Design review of a nanobody against a bacterial DUF5615 domain-containing protein

The starting design is a 119-residue nanobody (VHH) that sits across a helix and a neighbouring strand of its target, a bacterial DUF5615 domain-containing protein. All structures and binding changes described here come from computational prediction, and none has been measured.

Target sequence, possibly one domain of the protein: MRLLVDMNLSPDWIPVLEAWGWEAIHWIDVGAPNAPDTELLAHARDKDRIVLTQDLDFAQLLFAARETGPSVVILRIADEFDSAVRLHVCEMIRLAAEDLTNGALLTISASRARLRKLPI

Starting design: EVQLVESGGGLVQAGGSLRLSCAASGFTGTVLMNYWYRQAPGKQRVVVASIDADGDTNYSNSVKGRFTISRDNAKNTVYLQMNSLKPEDTAVYYCARIIRDEDIISTHWGQGTQVTVSS

Folding the sequences together gives this model.
């Protein structure tokens, strides 16, 4: 899997995701820090990357676009720096890998994750 | 209602053995993973062993060769055989299960069972 980490998540997520065998880049190394979310989605689609974000607005953007990609993972978590939270997030992503490769919105909360197949 | 109930904990001398059980009830959907975690006093909860849907197992380095996870699907029960126990194995042991029911993937925890290993 190849992920694109949004500006609202720490670059510390890069080594966390890489430890799970995934390629990851942070938007800070890609484009303008204040780029609109639509630009981030367009880049993710063009480069075949899964977006990792805390911004719920990505769900609205996916709904409006009515496309089959890119896949988006939205984190609904309390503490992105907690090692148990990081483990939970990565486990949910791993278990949803096939769905994410085929186009999905994955919303991860404290004890569960919800999948919605794209387009939504 | 989904429930996981651990049993088999207790006090044991170093070098001894215990078998933990995790009985599951109320599940719908597909079991993706079963885990045993432990939490020692003052420390974070960590993974000890796992078994996936295909029966593939993994162990932390600290227990590899001493602990064995297994599953009895007919009884909907997961086990942890703990051999050659050491004082550093003292912890509360939790089972966890990850299931997928339609579009929901969820983690369920047991309440824990105490294991105390005396020197």
């Amino acid at each position: 899997m190849r992920l694109l980490v949004d500006m609202n998540l720490s670059p510390d997520w890069i080594p966390v995701l890489e430890a799970w065998g995934w390629e990851a880049i942070h938007w800070i190394d890609v484009g303008a820090p204040n780029a609109p979310d639509t630009e981030l989605l367009a880049h993710a689609r063009d480069k075949d990357r899964i977006v990792l974000t805390q911004d719920l607005d990505f769900a609205q953007l996916l709904f409006a676009a009515r496309e089959t990609g890119p896949s988006v993972v939205i984190l609904r978590i309390a503490d992105e720096f907690d090692s148990a939270v990081r483990l939970h997030v990565c486990e949910m992503i791993r278990l949803a890998a096939e769905d994410l490769t085929n186009g999905a919105l994955l919303t991860i909360s404290a004890s569960r994750a919800r999948l919605r197949k794209l387009p939504i | 209602e989904v429930q996981l109930v651990e049993s088999g904990g207790g006090l044991v001398q170093a070098g001894g053995s215990l078998r933990l059980s995790c009985a599951a009830s109320g599940f719908t959907g597909t079991v993706l993973m079963n885990y045993w975690y432990r939490q020692a006093p003052g420390k974070q909860r960590v993974v000890v062993a796992s078994i996936d849907a295909d029966g593939d197992t993994n162990y932390s380095n600290s227990v590899k060769g001493r602990f064995t996870i297994s599953r009895d699907n007919a009884k909907n029960t997961v086990y942890l055989q703990m051999n050659s126990l050491k004082p550093e194995d003292t912890a509360v042991y939790y089972c966890a299960r990850i299931i997928r029911d339609e579009d929901i993937i969820s983690t369920h925890w047991g309440q824990g069972t105490q294991v105390t290993v005396s020197s």

Residues are numbered sequentially along each chain, not by an antibody scheme. The binder's CDR3 runs alongside the target strand and its adjoining loop, where binder Asp103, Ile105 and Thr107 make backbone hydrogen bonds to target Leu115, Ala113 and Ser111, respectively. On the helix, binder Leu32, Met33, Ile98 and Ile105 cover a nonpolar patch formed by target Met92 and Leu95. Around this core, binder Tyr35 hydrogen-bonds to target Glu91, while binder Arg100 and Asp103 form salt bridges with target Asp99 and Arg114. Each round mutates the incumbent, the best design so far, and is judged against it.

1. The first round combines Y35F in CDR1 with I105E in CDR3. Tyr35 hydrogen-bonds to target Glu91, and Ile105 rests against target Met92 while its backbone pairs with Ala113. The combination is predicted to be strongly deleterious, so the starting design remains the incumbent. The variant cannot be placed reliably on the target. Removing the tyrosine hydroxyl and putting a charge beside a nonpolar patch are both plausible costs, but this round cannot separate them.

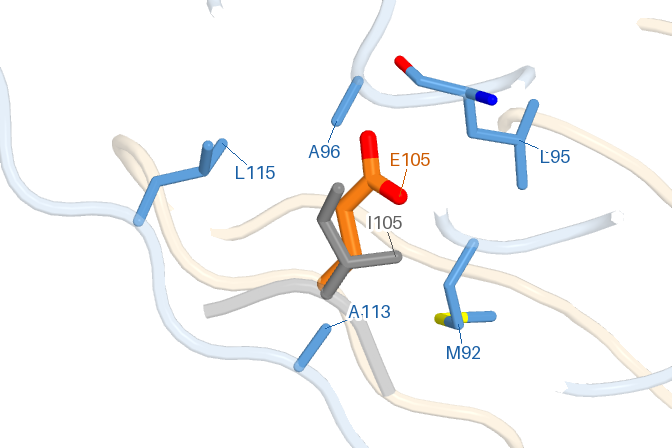
I105E, overlaid on the incumbent's pose, with the old side chain in gray, the new one in orange and target residues including Met92, Leu95 and Ala113 in blue. Only one of the repeated predictions is pictured each time, with dashes for its possible hydrogen bonds; the text follows the consensus of the predictions, so the two can differ.

2. Y35F is now paired with I104N. Tyr35 supplies the hydrogen bond to target Glu91, and Ile104 lies against target Arg112 and Arg114 on the strand. This pair is also predicted to be strongly deleterious and is dropped. No dependable binding geometry emerges. Asparagine may cover the aliphatic stems of the arginines less well than isoleucine, although the shared Y35F could account for both results so far.

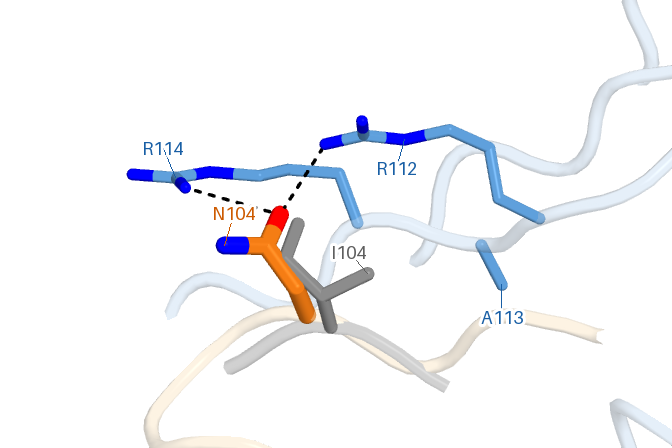
I104N beside target Arg112, Ala113 and Arg114.

3. D103G and T107L change both ends of the paired stretch of CDR3. Asp103 forms a salt bridge with target Arg114 and meets Leu115 through both packing and a backbone hydrogen bond, while the backbone of Thr107 bonds to target Ser111. The predicted effect is severely deleterious, and the incumbent stays. The modelled complex is too uncertain to read contacts from. Glycine's flexibility might loosen the strand pairing, but neither mutation is tested alone.

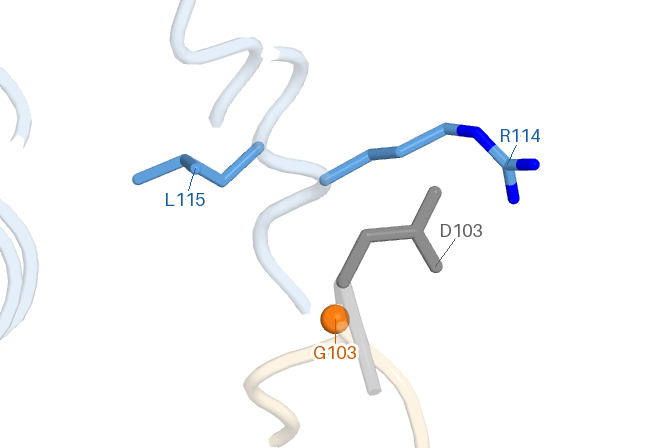
D103G beside target Arg114 and Leu115.

4. Y35M alone replaces the tyrosine that hydrogen-bonds to target Glu91. It is predicted to be deleterious and is not kept. Met35 finds no consistent partner on the target, and binder Met33 loses its contact with target Leu95. The tyrosine therefore seems both to provide a polar link and to help hold CDR1 against the helix.

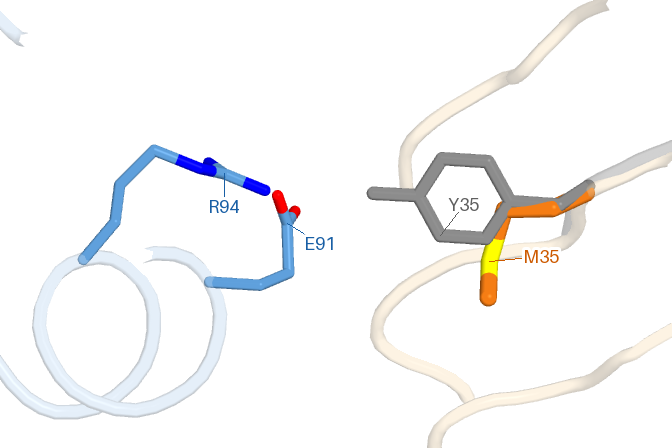
Y35M with target Glu91 and Arg94.

5. D103L replaces the aspartate that pairs with target Arg114 and lies against Leu115. The mutation is predicted to be beneficial, and this variant becomes the incumbent. Leu103 gives up the salt bridge but keeps both the backbone hydrogen bond and the packing with target Leu115. The salt bridge appears dispensable, as exposed ion pairs often are, and a nonpolar side chain may make a better neighbour for the target leucine in this design.

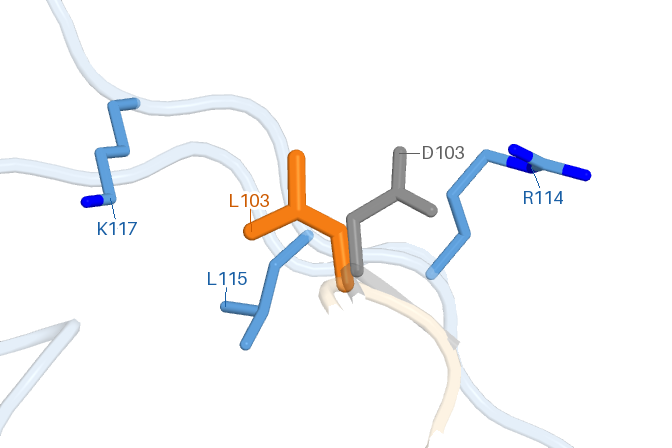
D103L with target Arg114, Leu115 and Lys117.

6. M33W and I105N alter two residues over the helix. In the incumbent, Met33 touches target Leu95, and Ile105 touches target Met92 and Leu95 while bonding to the Ala113 backbone. Together they are predicted to be strongly deleterious, and both are discarded. With no trustworthy pose, the cause is open: tryptophan may be too bulky for the space, and asparagine may be too polar for the patch.

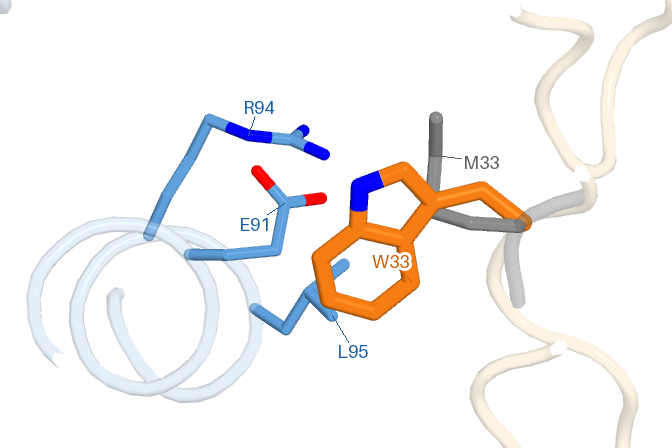
M33W, overlaid on the incumbent's pose, near target Glu91, Arg94 and Leu95.

7. This round makes I98L and R100K. Ile98 sits against target Glu91, Met92 and Leu95, and Arg100 forms the salt bridge with target Asp99. The variant is predicted to be highly deleterious, leaving the incumbent in place. Its position on the target is unresolved, even though both substitutions are conservative. Side-chain shape may matter at either site, since leucine branches differently from isoleucine and lysine lacks arginine's flat, hydrogen-bonding guanidinium group.

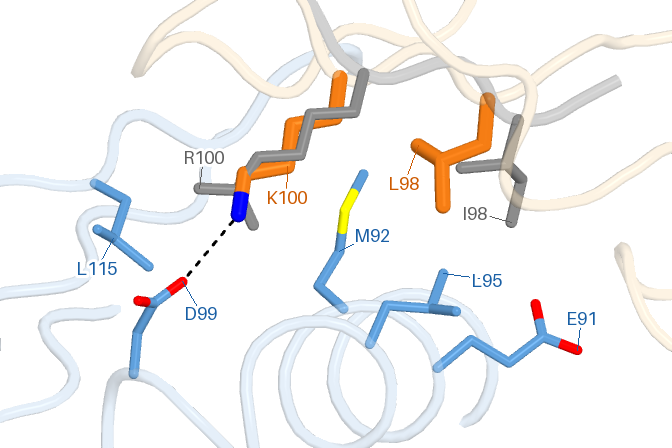
I98L and R100K with target residues including Glu91, Met92, Leu95 and Asp99.

8. I98R changes only the isoleucine that contacts target Glu91, Met92 and Leu95. It is predicted to be strongly deleterious and is set aside. Arg98 gains a hydrogen bond to target His88 and still touches Glu91 and Leu95, but it no longer meets Met92. The new bond probably cannot repay the lost nonpolar contact and the cost of bringing a charge into the interface.

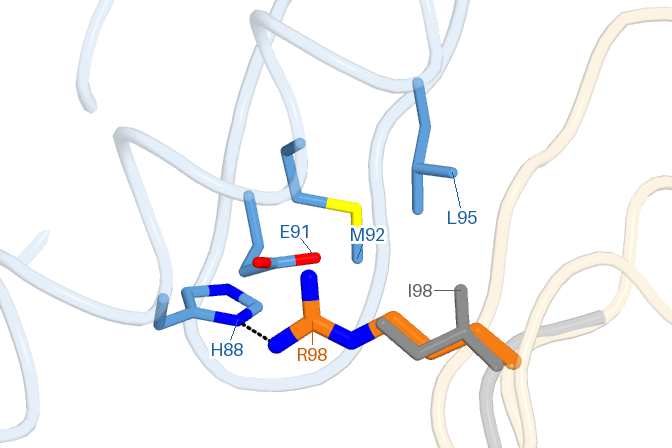
I98R with target His88, Glu91, Met92 and Leu95.

9. R100K is combined with L103K. Arg100 pairs with target Asp99, and Leu103 lies against target Leu115 and bonds to its backbone. The prediction is strongly deleterious, so the incumbent stands. No well-defined complex is obtained. Lys103 could be repelled by target Arg114, and R100K, now present in two poor variants, is also suspect without having been isolated.

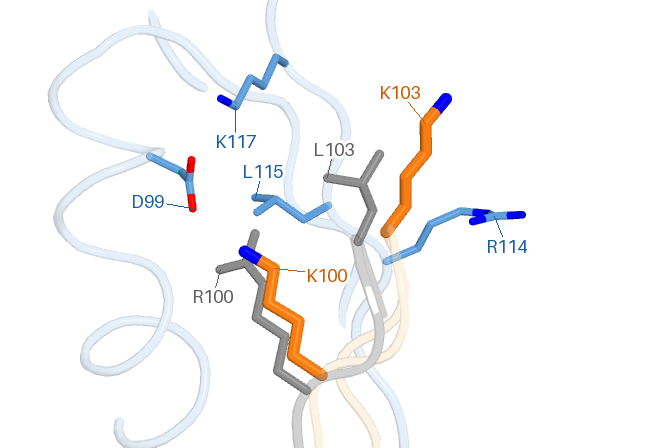
L103K and R100K with target Asp99, Arg114, Leu115 and Lys117.

10. R100T and S106R replace the partner of target Asp99 and a serine that touches target Arg112. These mutations are predicted to be severely deleterious and are not carried forward. The binder's placement is again unreliable. Threonine cannot form the salt bridge, and Arg106 would put a positive charge next to a target arginine, so either could be responsible.

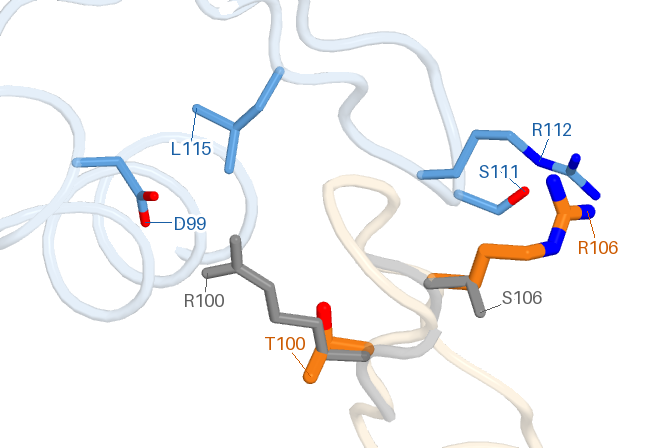
S106R and R100T, overlaid on the incumbent's pose, with target Asp99, Ser111, Arg112 and Leu115.

11. I98Y and I99V change adjacent CDR3 residues. Binder Ile98 contacts target Glu91, Met92 and Leu95, whereas binder Ile99 has no persistent contact with the target. The pair is predicted to be beneficial and joins D103L in the new incumbent. Tyr98 keeps the isoleucine's contacts and both touches and hydrogen-bonds to target His88, while Val99 remains without a regular partner. Binder Tyr35 and Val47 also come into contact with target Leu87. Tyrosine may suit this site because it reaches His88 while staying uncharged and covering Met92, unlike arginine in round 8. An indirect contribution from Val99 cannot be excluded.

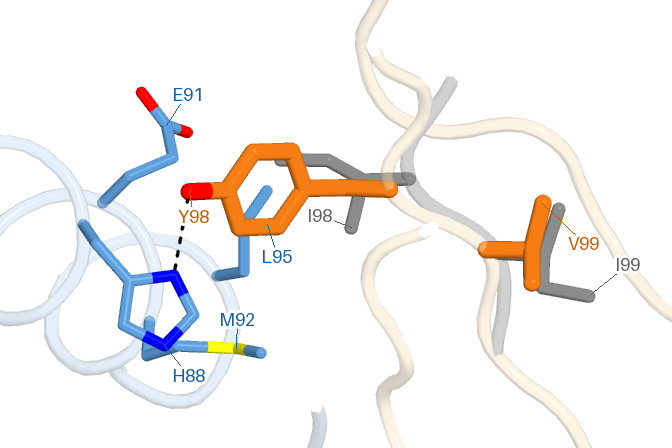
I98Y and I99V with target His88, Glu91, Met92 and Leu95.

12. R100S comes with I104L. Arg100 holds the salt bridge to target Asp99, and Ile104 leans on target Arg112 and Arg114. The result is predicted to be strongly deleterious, and the round 11 design is retained. Ser100 makes no lasting target contact, while Leu104 still touches both arginines. Farther away, packing is lost between binder Tyr35 and target Leu87, and between binder Tyr98 and target His88. The missing salt bridge is the more visible explanation and may affect how the binder sits along the helix, though I104L could contribute.

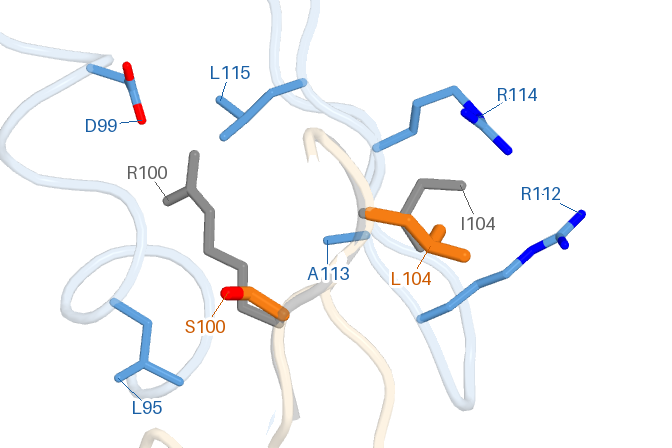
I104L and R100S with target residues including Asp99, Arg112 and Arg114.

13. M33D and I105W revisit the positions from round 6. Met33 now touches target Glu91 and Leu95, and Ile105 covers target Met92 and Leu95 while pairing with the Ala113 backbone. This combination is predicted to be highly deleterious and is dropped. The model does not settle on a bound arrangement. Asp33 would bring a negative charge close to target Glu91, and Trp105 may be too large to fit between helix and strand.

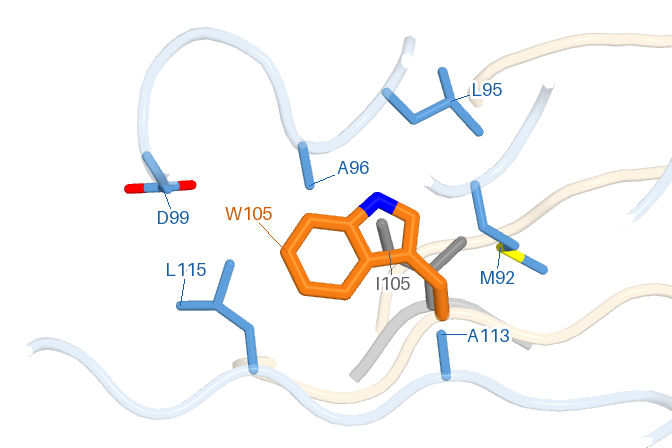
I105W among target residues including Met92, Leu95, Ala96 and Ala113.

14. Y98I and L103D restore two starting residues, leaving I99V as the only difference from the starting design. Tyr98 hydrogen-bonds to target His88 and lies across His88, Glu91, Met92 and Leu95, while Leu103 meets target Leu115. The double reversion is predicted to be strongly deleterious, and the incumbent is unchanged. Asp103 regains the salt bridge with target Arg114, but Ile98 does not reach target His88, and binder Tyr35 and Val47 lose target Leu87. Val99 alone thus appears insufficient to sustain the wider interface, which points toward a role for Tyr98.

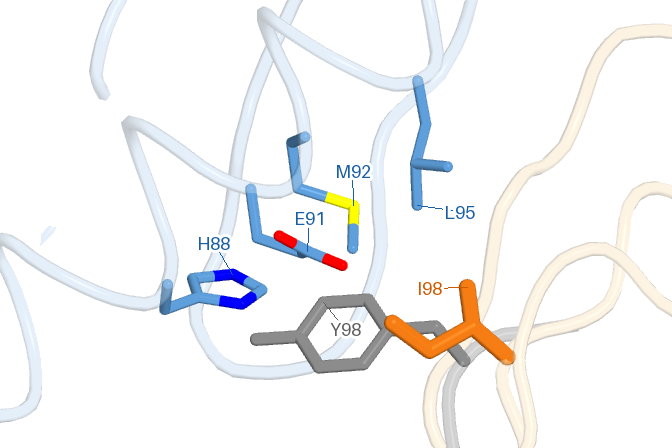
Y98I with target His88, Glu91, Met92 and Leu95.

15. L103D is now paired with T107L. Leu103 and Thr107 touch target Leu115 and Ser111, respectively, and each bonds to its partner's backbone. The pair is predicted to be beneficial and enters the incumbent. Both positions keep those contacts, Leu107 additionally reaches target His88, and Asp103 does not re-form its salt bridge. Extra nonpolar contact with the histidine ring is a plausible source of the gain, although the two mutations are not separated. The result also casts suspicion on D103G in round 3 and Y98I in round 14, with the caveat that the surrounding sequences differ.

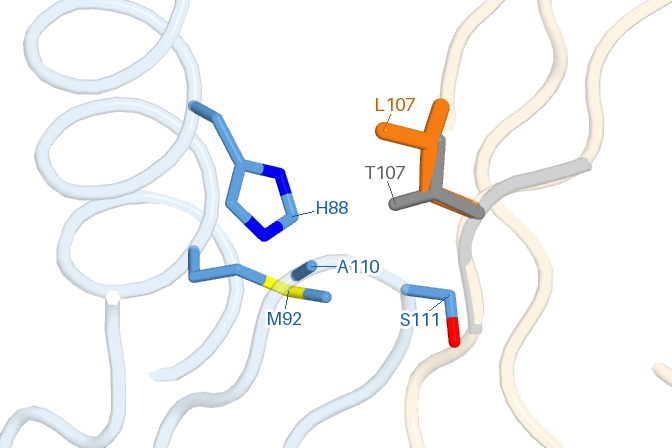
T107L with target His88, Met92, Ala110 and Ser111.

16. L32I and Y98N change a leucine that touches target Leu95 and the tyrosine that spans target His88, Glu91, Met92 and Leu95. They are predicted to be strongly deleterious, and neither is kept. Ile32 has no stable target contact, and Asn98 retains only Leu95. Binder Tyr35 leaves target Leu87 and Glu91 to hydrogen-bond with target Arg94, while binder Tyr37 takes over the Leu87 contact and the bond to Glu91. This exchange suggests that the binder shifts on the helix, perhaps because the small, polar asparagine cannot fill the space left by the ring.

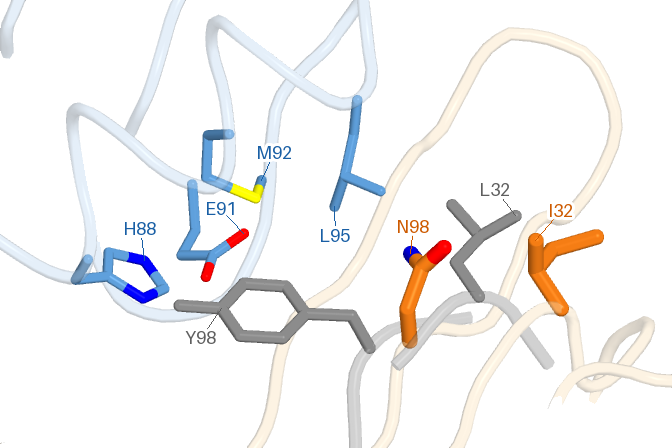
Y98N and L32I with target His88, Glu91, Met92 and Leu95.

The best design overall is the one from round 15. It carries I98Y, I99V and T107L, with position 103 back at its original aspartate. Together these mutations are predicted to be strongly beneficial relative to the start, and the interface is modelled with confidence. It includes framework contacts, with binder Gln44 hydrogen-bonded to target Ser83 and binder Val47 against target Leu87.

Final design: EVQLVESGGGLVQAGGSLRLSCAASGFTGTVLMNYWYRQAPGKQRVVVASIDADGDTNYSNSVKGRFTISRDNAKNTVYLQMNSLKPEDTAVYYCARYVRDEDIISLHWGQGTQVTVSS

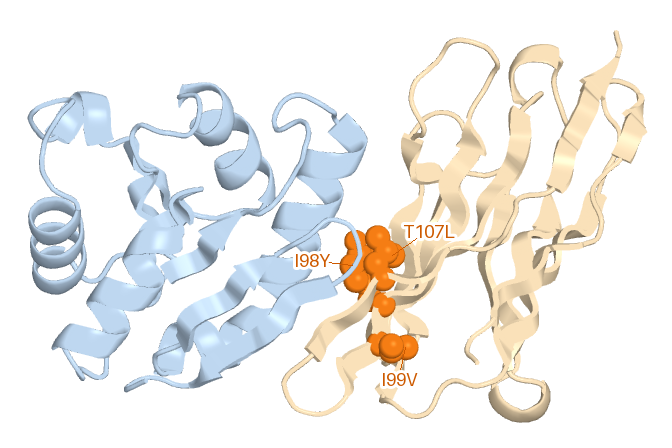
The whole final complex, with the target in pale blue, the binder in pale orange and the side chains changed by I98Y, I99V and T107L as orange spheres.

The predictions favor a binder that pairs its CDR3 backbone with target Ser111, Ala113 and Leu115 while covering the helix face from Leu87 to Leu95. At binder position 98, the preferred residue among those tried is tyrosine, which combines nonpolar coverage of target Met92 and Leu95 with a hydrogen bond to His88. Medium-sized nonpolar side chains at binder positions 32, 33, 104, 105 and 107 complete the packing. The polar links worth preserving are binder Tyr35 to target Glu91 and binder Arg100 to target Asp99, though the evidence for Arg100 comes entirely from paired mutations. Binder position 103 accepts leucine or aspartate, and its backbone bond seems to matter more than a salt bridge to target Arg114.

The clearest substitutions to avoid in the binder are methionine at 35 and arginine at 98, each predicted to be deleterious alone. Less directly, the paired mutations argue against charged, polar or very bulky residues at 33 and 105, asparagine at 98, loss of the Tyr35 hydroxyl or of Arg100, glycine within the paired strand, and new positive charges facing target Arg112 and Arg114.